# Antibody recognition of a CsbD family protein

The target is a CsbD family protein from Actinomycetota, or possibly one domain of it.

Target sequence: MGFLDRLLGRGKKTAGEMTGDSSMKSEGMHQEQQGMAEDRAETAEGMAQAEREKAAEHQAERDS

Starting antibody Fv, with heavy (HC) and light (LC) chains each numbered sequentially: VH: QVQLVQSGAEVKKPGSSVKVSCKASGYTESLKLINWVRQAPGQGLEWIGQIIPKDGITNYNAKFQGRVTITVDKSTTTAYMELSSLRSEDTAVYFCAGLARLSGGAIGVYWGQGTTVTVSS VL: DIQMTQSPSSLSASVGDRVTITCKASQDVDDELAWYQQKPGKAPKFLIYYASNLHWGVPDRFSGSGSGTDFTLTISSLQPEDFATYFCQQLYDLPFTFGQGTKLEIK

Predicted complex (target, then binder):
Amino acid sequence: MGFLDRLLGRGKKTAGEMTGDSSMKSEGMHQEQQGMAEDRAETAEGMAQAEREKAAEHQAERDS
Amino acid sequence: QVQLVQSGAEVKKPGSSVKVSCKASGYTESLKLINWVRQAPGQGLEWIGQIIPKDGITNYNAKFQGRVTITVDKSTTTAYMELSSLRSEDTAVYFCAGLARLSGGAIGVYWGQGTTVTVSS
Amino acid sequence: DIQMTQSPSSLSASVGDRVTITCKASQDVDDELAWYQQKPGKAPKFLIYYASNLHWGVPDRFSGSGSGTDFTLTISSLQPEDFATYFCQQLYDLPFTFGQGTKLEIK
């Protein structure tokens, strides 16, 4: 899930810049880049997984 | 699976402070980012700031820097936004919004009901 | 700060119409653009992230497109429940600014 990781990383990076905390900035930059990579990898597979999970949930709800 | 309930409406005088609460219930461990947004009467939305609850890391819109403080009390699962040196232009509805990491990589987006703050003499 | 300008400020349309709302950023924001729907007296509802990705549970008559500075929200067949104000928000750089809103009225 890359969207949340991008936002969290961006928040840490910005806070690190504003406070002069280079470790926090670097952690934030890495988390932001991780989120971007996850987005590219997740687009096809994440949707397929979610559809399989929805199908399983609907099947379970119908069973008595 | 997360509910955000905000504190009630407030009427304040210019120069005073207001502290709005945003209590989370349900799967609160899933909340990773809390944003505060306001909306003046008949106006658009304005981003105030954010907190990352895990680490207490905050960022504020520079427009409010020096007047706003966002905090989280983990023991009560409650976020707070305090705005000081209130002016009439701070009259608005204040919202908290939580972003959650859900199973399967899904995003949860949860909003509080809003808190009306009226600043008048 | 990155300014977000929406167009039009308001519009009227009939049920079944295709509606297009635009959002222009004062600088390049890549695809870091979200859309929200807000009804009177309610909190905003998250519709779209990354310019074009529908949030879970949003009807597929909603779609988004664009990158860089020019973005579009489209409702392919307007329904009565789509009467609302729509906001864009850039998530590229803090502060995460919103457009001024587009009020959609149904004739």
């Amino acid at each position: 899930m890359g969207f949340l990781d991008r936002l969290l990383g961006r928040g840490k990076k910005t806070a690190g810049e504003m406070t002069g905390d280079s470790s926090m900035k670097s952690e934030g930059m890495h988390q932001e880049q991780q989120g971007m990579a996850e987005d590219r990898a997740e687009t096809a597979e994440g949707m397929a997984q979610a559809e399989r999970e929805k199908a399983a949930e609907h099947q379970a709800e119908r069973d008595s | 699976q997360v509910q955000l309930v905000q504190s009630g409406a407030e009427v304040k005088k210019p120069g005073s402070s207001v502290k709005v609460s945003c209590k989370a219930s349900g799967y609160t461990e899933s909340l990773k980012l809390i944003n505060w947004v306001r909306q003046a009467p008949g106006q658009g939305l304005e981003w105030i700031g954010q907190i990352i609850p895990k680490d207490g890391i905050t960022n504020y819109n520079a427009k409010f820097q020096g007047r706003v403080t966002i905090t989280v009390d983990k023991s009560t699962t409650t976020a707070y936004m305090e705005l000081s040196s209130l002016r009439s232009e701070d009259t608005a509805v204040y919202f908290c919004a939580g972003l959650a990491r859900l199973s399967g990589g899904a995003i949860g987006v949860y909003w509080g009901q809003g808190t009306t703050v009226t600043v008048s003499s | 700060d990155i300014q977000m300008t929406q167009s039009p400020s308001s519009l009227s349309a009939s049920v079944g119409d295709r509606v297009t709302i635009t959002c222009k950023a004062s600088q390049d924001v890549d695809d870091e653009l979200a859309w929200y729907q807000q009804k009177p007296g309610k909190a905003p509802k998250f519709l779209i992230y990354y310019a074009s990705n529908l949030h879970w549970g949003v009807p597929d008559r909603f779609s988004g497109s664009g990158s860089g500075t020019d973005f579009t929200l489209t409702i392919s067949s307007l329904q009565p429940e789509d009467f609302a104000t729509y906001f864009c928000q850039q998530l590229y750089d803090l502060p995460f600014t919103f457009g001024q809103g587009t009020k959609l009225e149904i004739k």

None of these binders has been made or assayed; all structures and binding effects are computed predictions.

## The surface facing the target's N-terminal region

The first round introduces LC Glu32→Asn/Tyr49→Lys, and the variant is predicted to bind more strongly than the starting design. In CDR-L1, Asn32 replaces the glutamate's salt bridges to target Arg6 and Arg10 with hydrogen bonds. In the framework, Lys49 lies against target Phe3 as the tyrosine did. Elsewhere, HC Ile57 leaves target Lys12 and LC Phe96 leaves target Arg10. These contacts do not explain the gain, and neither substitution can be credited alone. The variant becomes the current lead.

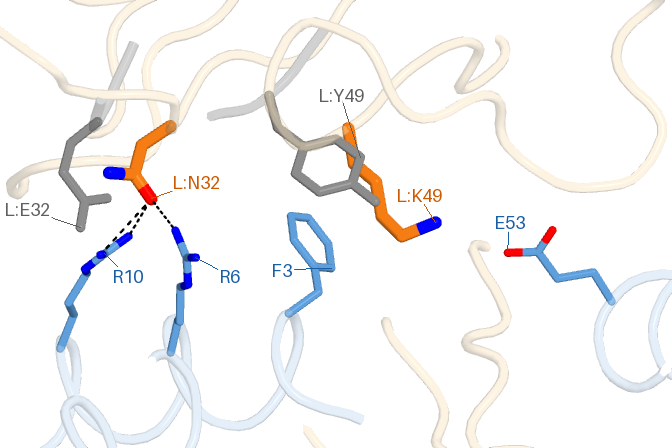
LC Glu32→Asn/Tyr49→Lys near target Phe3, Arg6, Arg10 and Glu53, with old side chains gray, new ones orange and target residues blue. Only one of the repeated predictions is pictured each time, with dashes for its possible hydrogen bonds; only those that persist from model to model count as bonds in the text.

For HC Leu99→Arg/LC Tyr50→Phe, predicted affinity falls steeply, and no reliable binding mode emerges. In the lead, which is retained, HC Leu99 of CDR-H3 rests on target Leu4. LC Tyr50 of CDR-L2 contacts target Phe3, Arg6 and Asp39, hydrogen-bonding to Asp39 and the Phe3 backbone. Placing a charge at a nonpolar contact or removing the hydroxyl could each be costly.

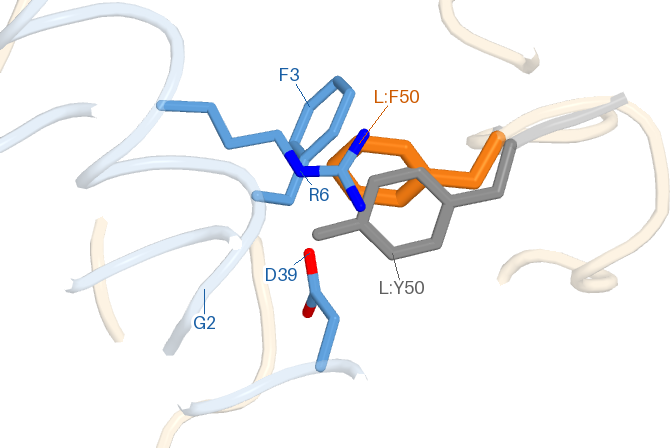
LC Tyr50→Phe, overlaid on the earlier pose, with target Phe3, Arg6 and Asp39.

HC Lys32→Phe is predicted to leave a far poorer binder, with no dependable pose, and is discarded. This CDR-H1 lysine lies along target Leu4 and Leu8. Its flexible hydrocarbon stem may fit where a rigid ring cannot, even though the neighbors are hydrophobic.

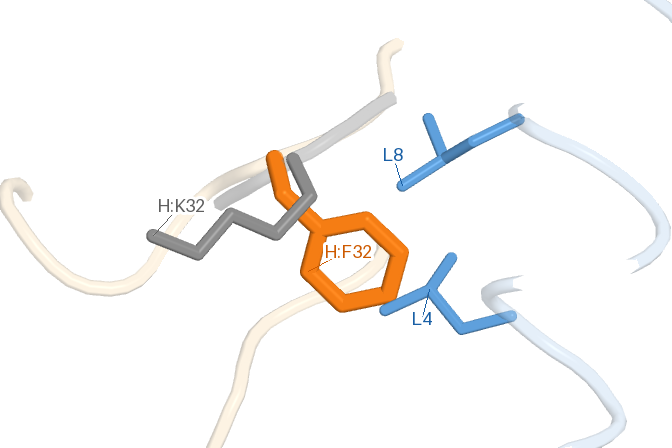
HC Lys32→Phe, overlaid on the earlier pose, with target Leu4 and Leu8.

With LC Tyr92→Phe/Leu94→Pro in CDR-L3, the modelled complex weakens, so the lead stands. Position 92 only grazes target Arg10 either way. Pro94 keeps the leucine's contact with target Thr14 but no longer reaches Arg10, while LC Phe96 shifts from target Leu7 to Arg10. The lost packing may contribute, though the substitutions are not separated.

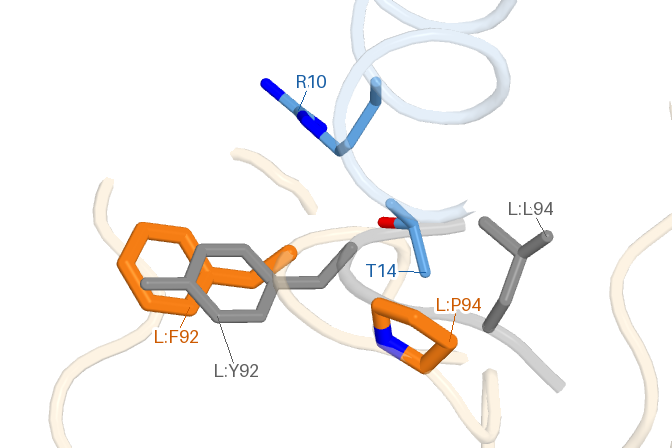
LC Tyr92→Phe/Leu94→Pro beside target Arg10 and Thr14.

In the HC Leu33→Thr mutant, predicted binding is greatly diminished and the pose becomes uncertain. The CDR-H1 leucine sits against target Leu8, and a shorter, more polar threonine probably covers that oily surface poorly. Leucine stays.

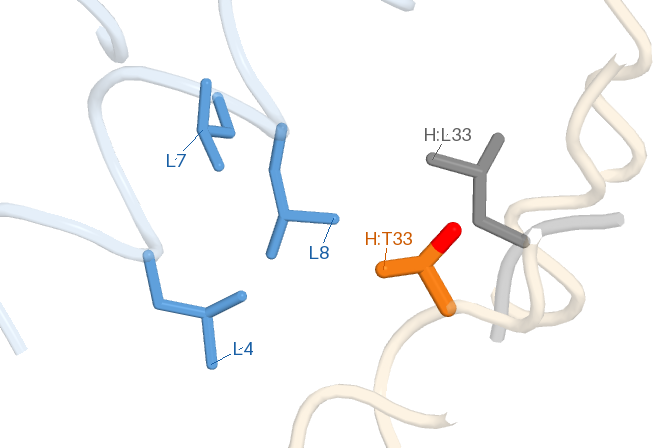
HC Leu33→Thr with target Leu4, Leu7 and Leu8.

## The light-chain pocket and neighboring loops

LC Leu54→Ile brings essentially no change in computed affinity and is not adopted. Neither isomer makes a lasting target contact from this CDR-L2 position.

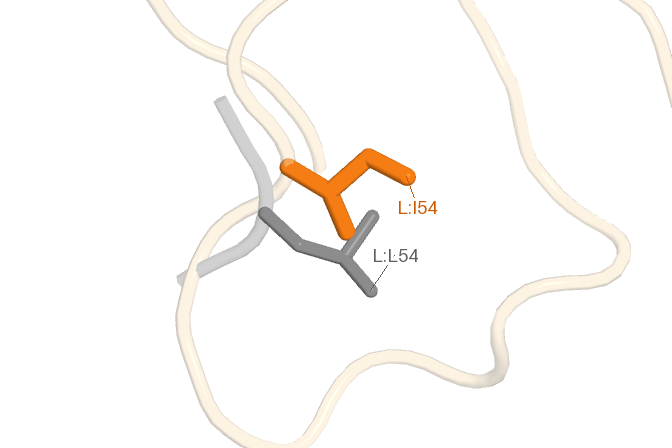
LC Leu54→Ile, with no target residue near enough to draw.

All told, the LC Lys49→Gln/Leu91→Val variant is expected to bind more weakly and is set aside. Gln49 still meets target Phe3. In CDR-L3, Val91 retains contact with target Leu7 and the backbone hydrogen bond to Arg10, but loses Phe3. Valine may be too short to span both hydrophobic residues, although removing the lysine's charge could also matter.

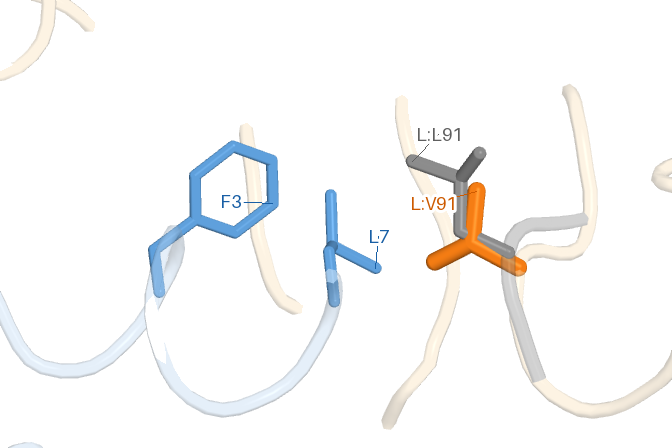
LC Leu91→Val with target Phe3 and Leu7.

For HC Leu102→Ile, predicted affinity stays about level, and the lead is unchanged. This CDR-H3 position has no persistent contact with the target before or after.

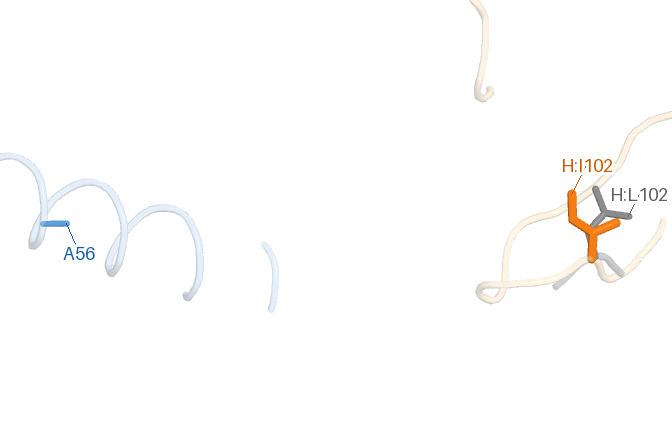
HC Leu102→Ile with target Ala56.

## CDR-H2, CDR-L3 and their surroundings

HC Asp55→Trp is predicted to make a much poorer binder, one that cannot be placed with confidence, and is dropped. The CDR-H2 aspartate only brushes target Lys12, so direct contacts explain little. The bulky indole may disturb the loop, or the negative charge may be useful near the lysine.

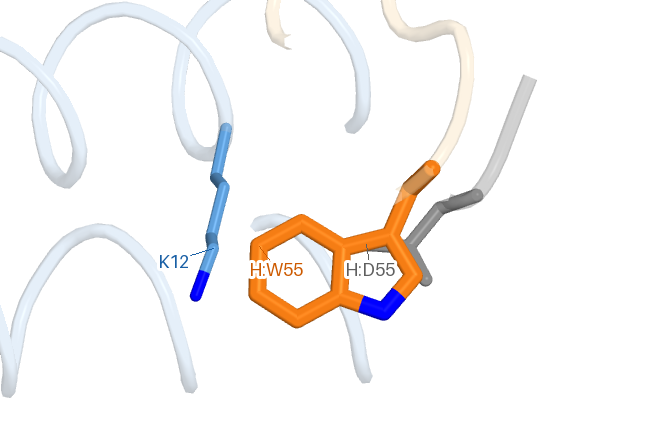
HC Asp55→Trp beside target Lys12.

With HC Asp55→Tyr/LC Lys49→Tyr, the modelled complex weakens severely and has no trustworthy pose, so neither is kept. The substitutions replace the residues beside target Lys12 and Phe3, respectively. LC Tyr49 was accommodated in the starting design, whereas tryptophan alone at HC 55 was disruptive, so suspicion falls mainly on the heavy-chain ring.

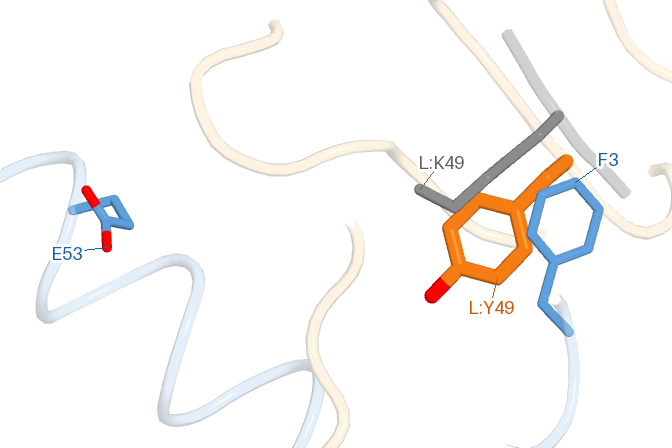
LC Lys49→Tyr with target Phe3 and Glu53.

In the LC Tyr92→Leu mutant, predicted binding is enhanced, and this becomes the current lead. Like tyrosine, leucine makes only glancing contact with target Arg10. The gain belongs to this one substitution, but no new contact accounts for it; an aliphatic side chain may simply suit CDR-L3 better here.

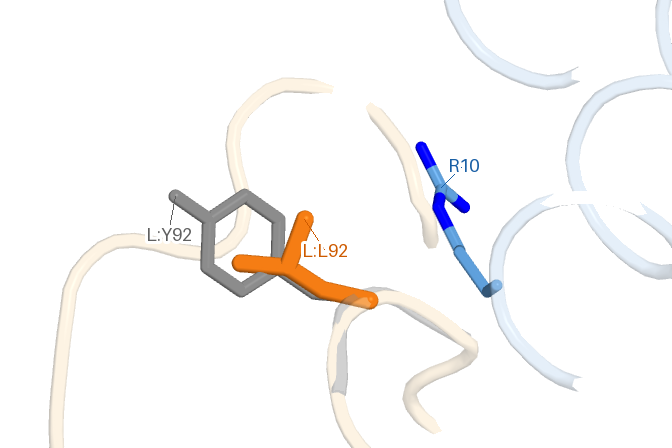
LC Tyr92→Leu beside target Arg10.

HC Leu102→Ala yields no appreciable change in computed affinity and is not carried forward. Alanine, like leucine, forms no stable target contact, supporting the view that this side chain contributes little to recognition.

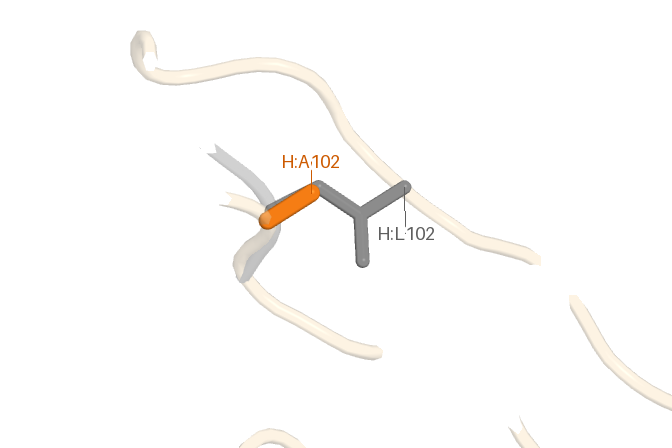
HC Leu102→Ala, with no target residue within drawing range.

The HC Asp55→Asn/LC Phe96→Glu variant is expected to bind more weakly, leaving the lead in place. HC Asn55 still just skims target Lys12. In CDR-L3, Glu96 gives up the ring's contact with target Leu7 and instead packs and forms a salt bridge with Arg10. LC Tyr50 gains a hydrogen bond to target Arg6, but LC Asn32 loses its bond to Arg10 and HC Ile52 leaves Lys12. The new ion pair apparently fails to repay the combined losses.

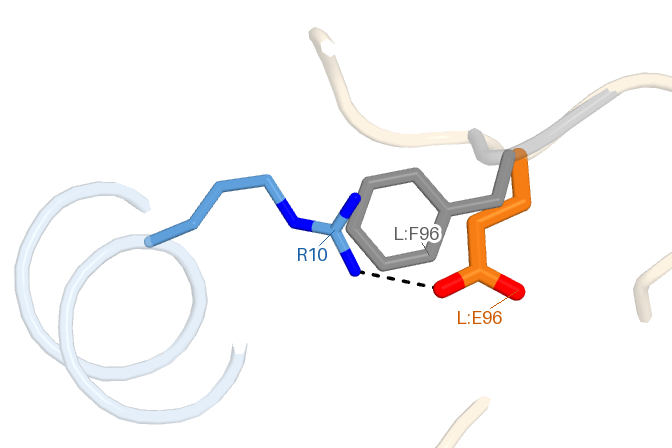
LC Phe96→Glu with target Arg10, the earlier binder overlaid on the new pose.

## The loops around target Phe3 and Leu7

For LC Tyr50→Leu/His55→Tyr, predicted affinity rises, and the variant becomes the current lead. Leu50 preserves the packing against target Phe3, Arg6 and Asp39 without the tyrosine's hydrogen bonds. Position 55, also in CDR-L2, makes no sustained target contact either way. Which substitution helps is unresolved, but those hydrogen bonds appear dispensable. In hindsight, HC Arg99 is the likelier cause of the second round's outcome.

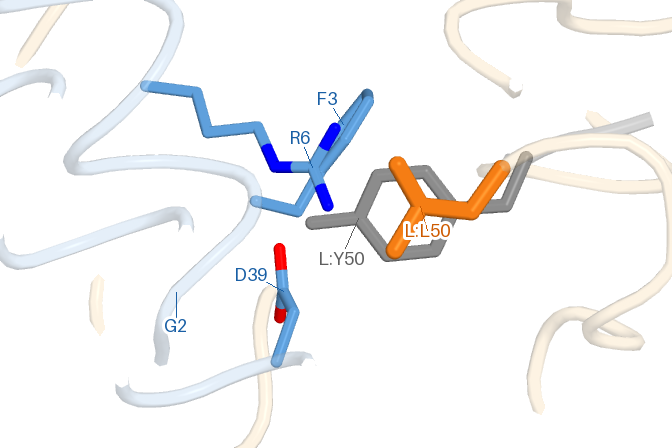
LC Tyr50→Leu with target Phe3, Arg6 and Asp39.

HC Leu99→Ile is predicted to leave binding much as it was, and leucine is retained. Both isomers rest against target Leu4, suggesting that nonpolar character matters more here than exact branching.

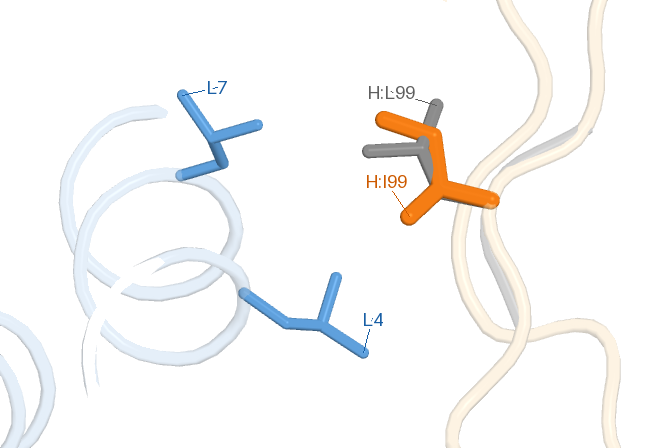
HC Leu99→Ile with target Leu4 and Leu7, the earlier binder overlaid on the new pose.

With HC Ile57→Thr/LC Leu91→Ile, the modelled complex weakens sharply, and the pair is rejected. In CDR-H2, firm contact with target Met24 gives way to light touches on Gly11, Ala15 and Met24. LC Ile91 keeps the leucine's contacts, yet HC Leu33 and LC Phe96 both lose target Leu7, and LC Leu94 loses Arg10. Either the smaller threonine or the altered branching at 91 could be loosening the hydrophobic core.

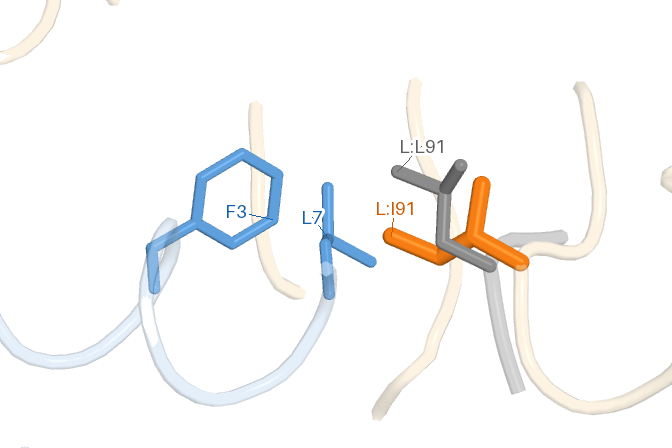
LC Leu91→Ile with target Phe3 and Leu7.

In the HC Thr58→Ile/LC Leu92→Phe mutant, predicted binding is diminished, so the lead holds. HC 58 loses its faint touch on target Ala15, while LC 92 remains at the fringe of Arg10. CDR-H2 contacts rearrange: HC Ile52 moves from target Lys12 to Gly11, and Lys12 gains packing from HC Ile57 and a salt bridge from HC Asp55. HC Leu33 loses target Leu8. A ring at LC 92 may again be less suitable than leucine, though its share is not isolated.

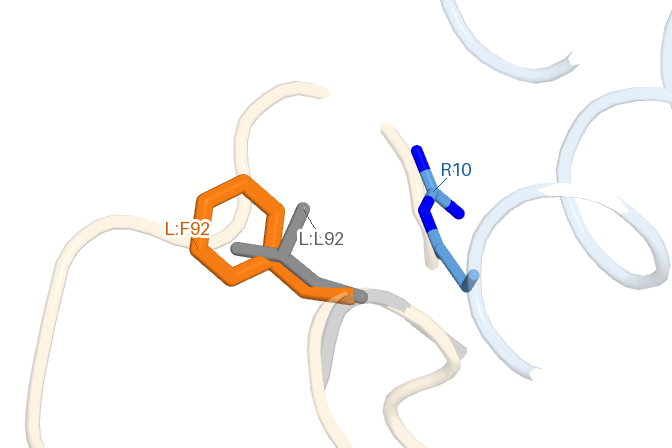
LC Leu92→Phe beside target Arg10.

LC Leu50→Trp brings a loss in computed affinity and is not kept. The indole lies against target Phe3 and Arg6 and hydrogen-bonds to Asp39 instead of packing on it, while HC Leu33 loses target Leu7. Its bulk may nudge the target helix away from the heavy chain.

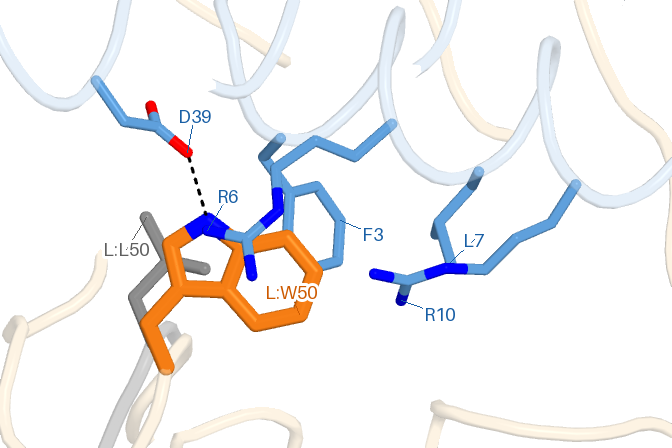
LC Leu50→Trp with target Phe3, Arg6, Leu7, Arg10 and Asp39.

## The interface as a whole

The best design carries LC Glu32→Asn/Tyr49→Lys/Tyr50→Leu/His55→Tyr/Tyr92→Leu and an unchanged heavy chain. It is predicted to bind far better than the starting design, with moderate confidence in the modelled interface.

Final sequence: VH: QVQLVQSGAEVKKPGSSVKVSCKASGYTESLKLINWVRQAPGQGLEWIGQIIPKDGITNYNAKFQGRVTITVDKSTTTAYMELSSLRSEDTAVYFCAGLARLSGGAIGVYWGQGTTVTVSS VL: DIQMTQSPSSLSASVGDRVTITCKASQDVDDNLAWYQQKPGKAPKFLIKLASNLYWGVPDRFSGSGSGTDFTLTISSLQPEDFATYFCQQLLDLPFTFGQGTKLEIK

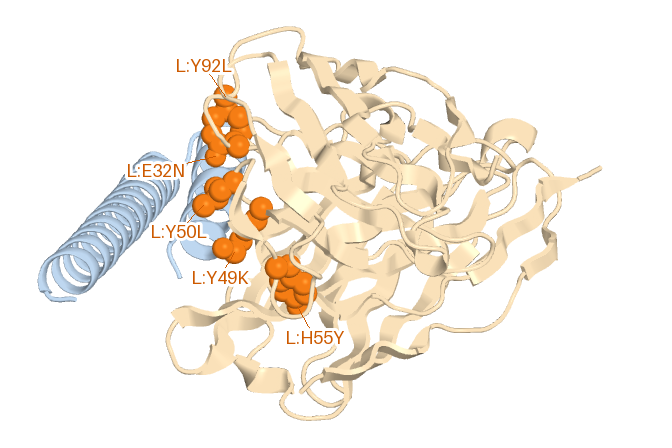
The final complex, with the target pale blue, the binder pale orange and side chains that differ from the start as orange spheres.

The predictions favor close nonpolar packing around the target's helical Phe3, Leu4, Leu7 and Leu8. HC Leu33, the stem of HC Lys32, and leucine or isoleucine at HC 99 cover the leucines, helped by HC Ile52 and LC Phe96. LC Phe46, Lys49, Leu50 and Leu91 surround Phe3 together with HC Ile107. Farther along, HC Ile57 meets target Met24, and LC Leu94 meets Arg10 and Thr14.

Polar partners complete the modelled site. HC Arg101 pairs with target Asp5, LC Asp31 with Arg6, and neutral LC Asn32 hydrogen-bonds to Arg6 and Arg10. HC Asn59 bonds to the target backbone at Gly11 and Ala15. At the margins, leucine is preferred at LC 92, while LC 54 and HC 102 tolerate the aliphatic replacements tried.

The predictions argue against large rings at HC 32 and HC 55, tryptophan at LC 50 and threonine at HC 33. Less certainly, because the evidence comes from paired substitutions, they disfavor charge at HC 99 or LC 96 and shorter side chains at HC 57, LC 91 or LC 94. Here, an added salt bridge or hydrogen bond is not predicted to pay when hydrophobic packing is lost with it.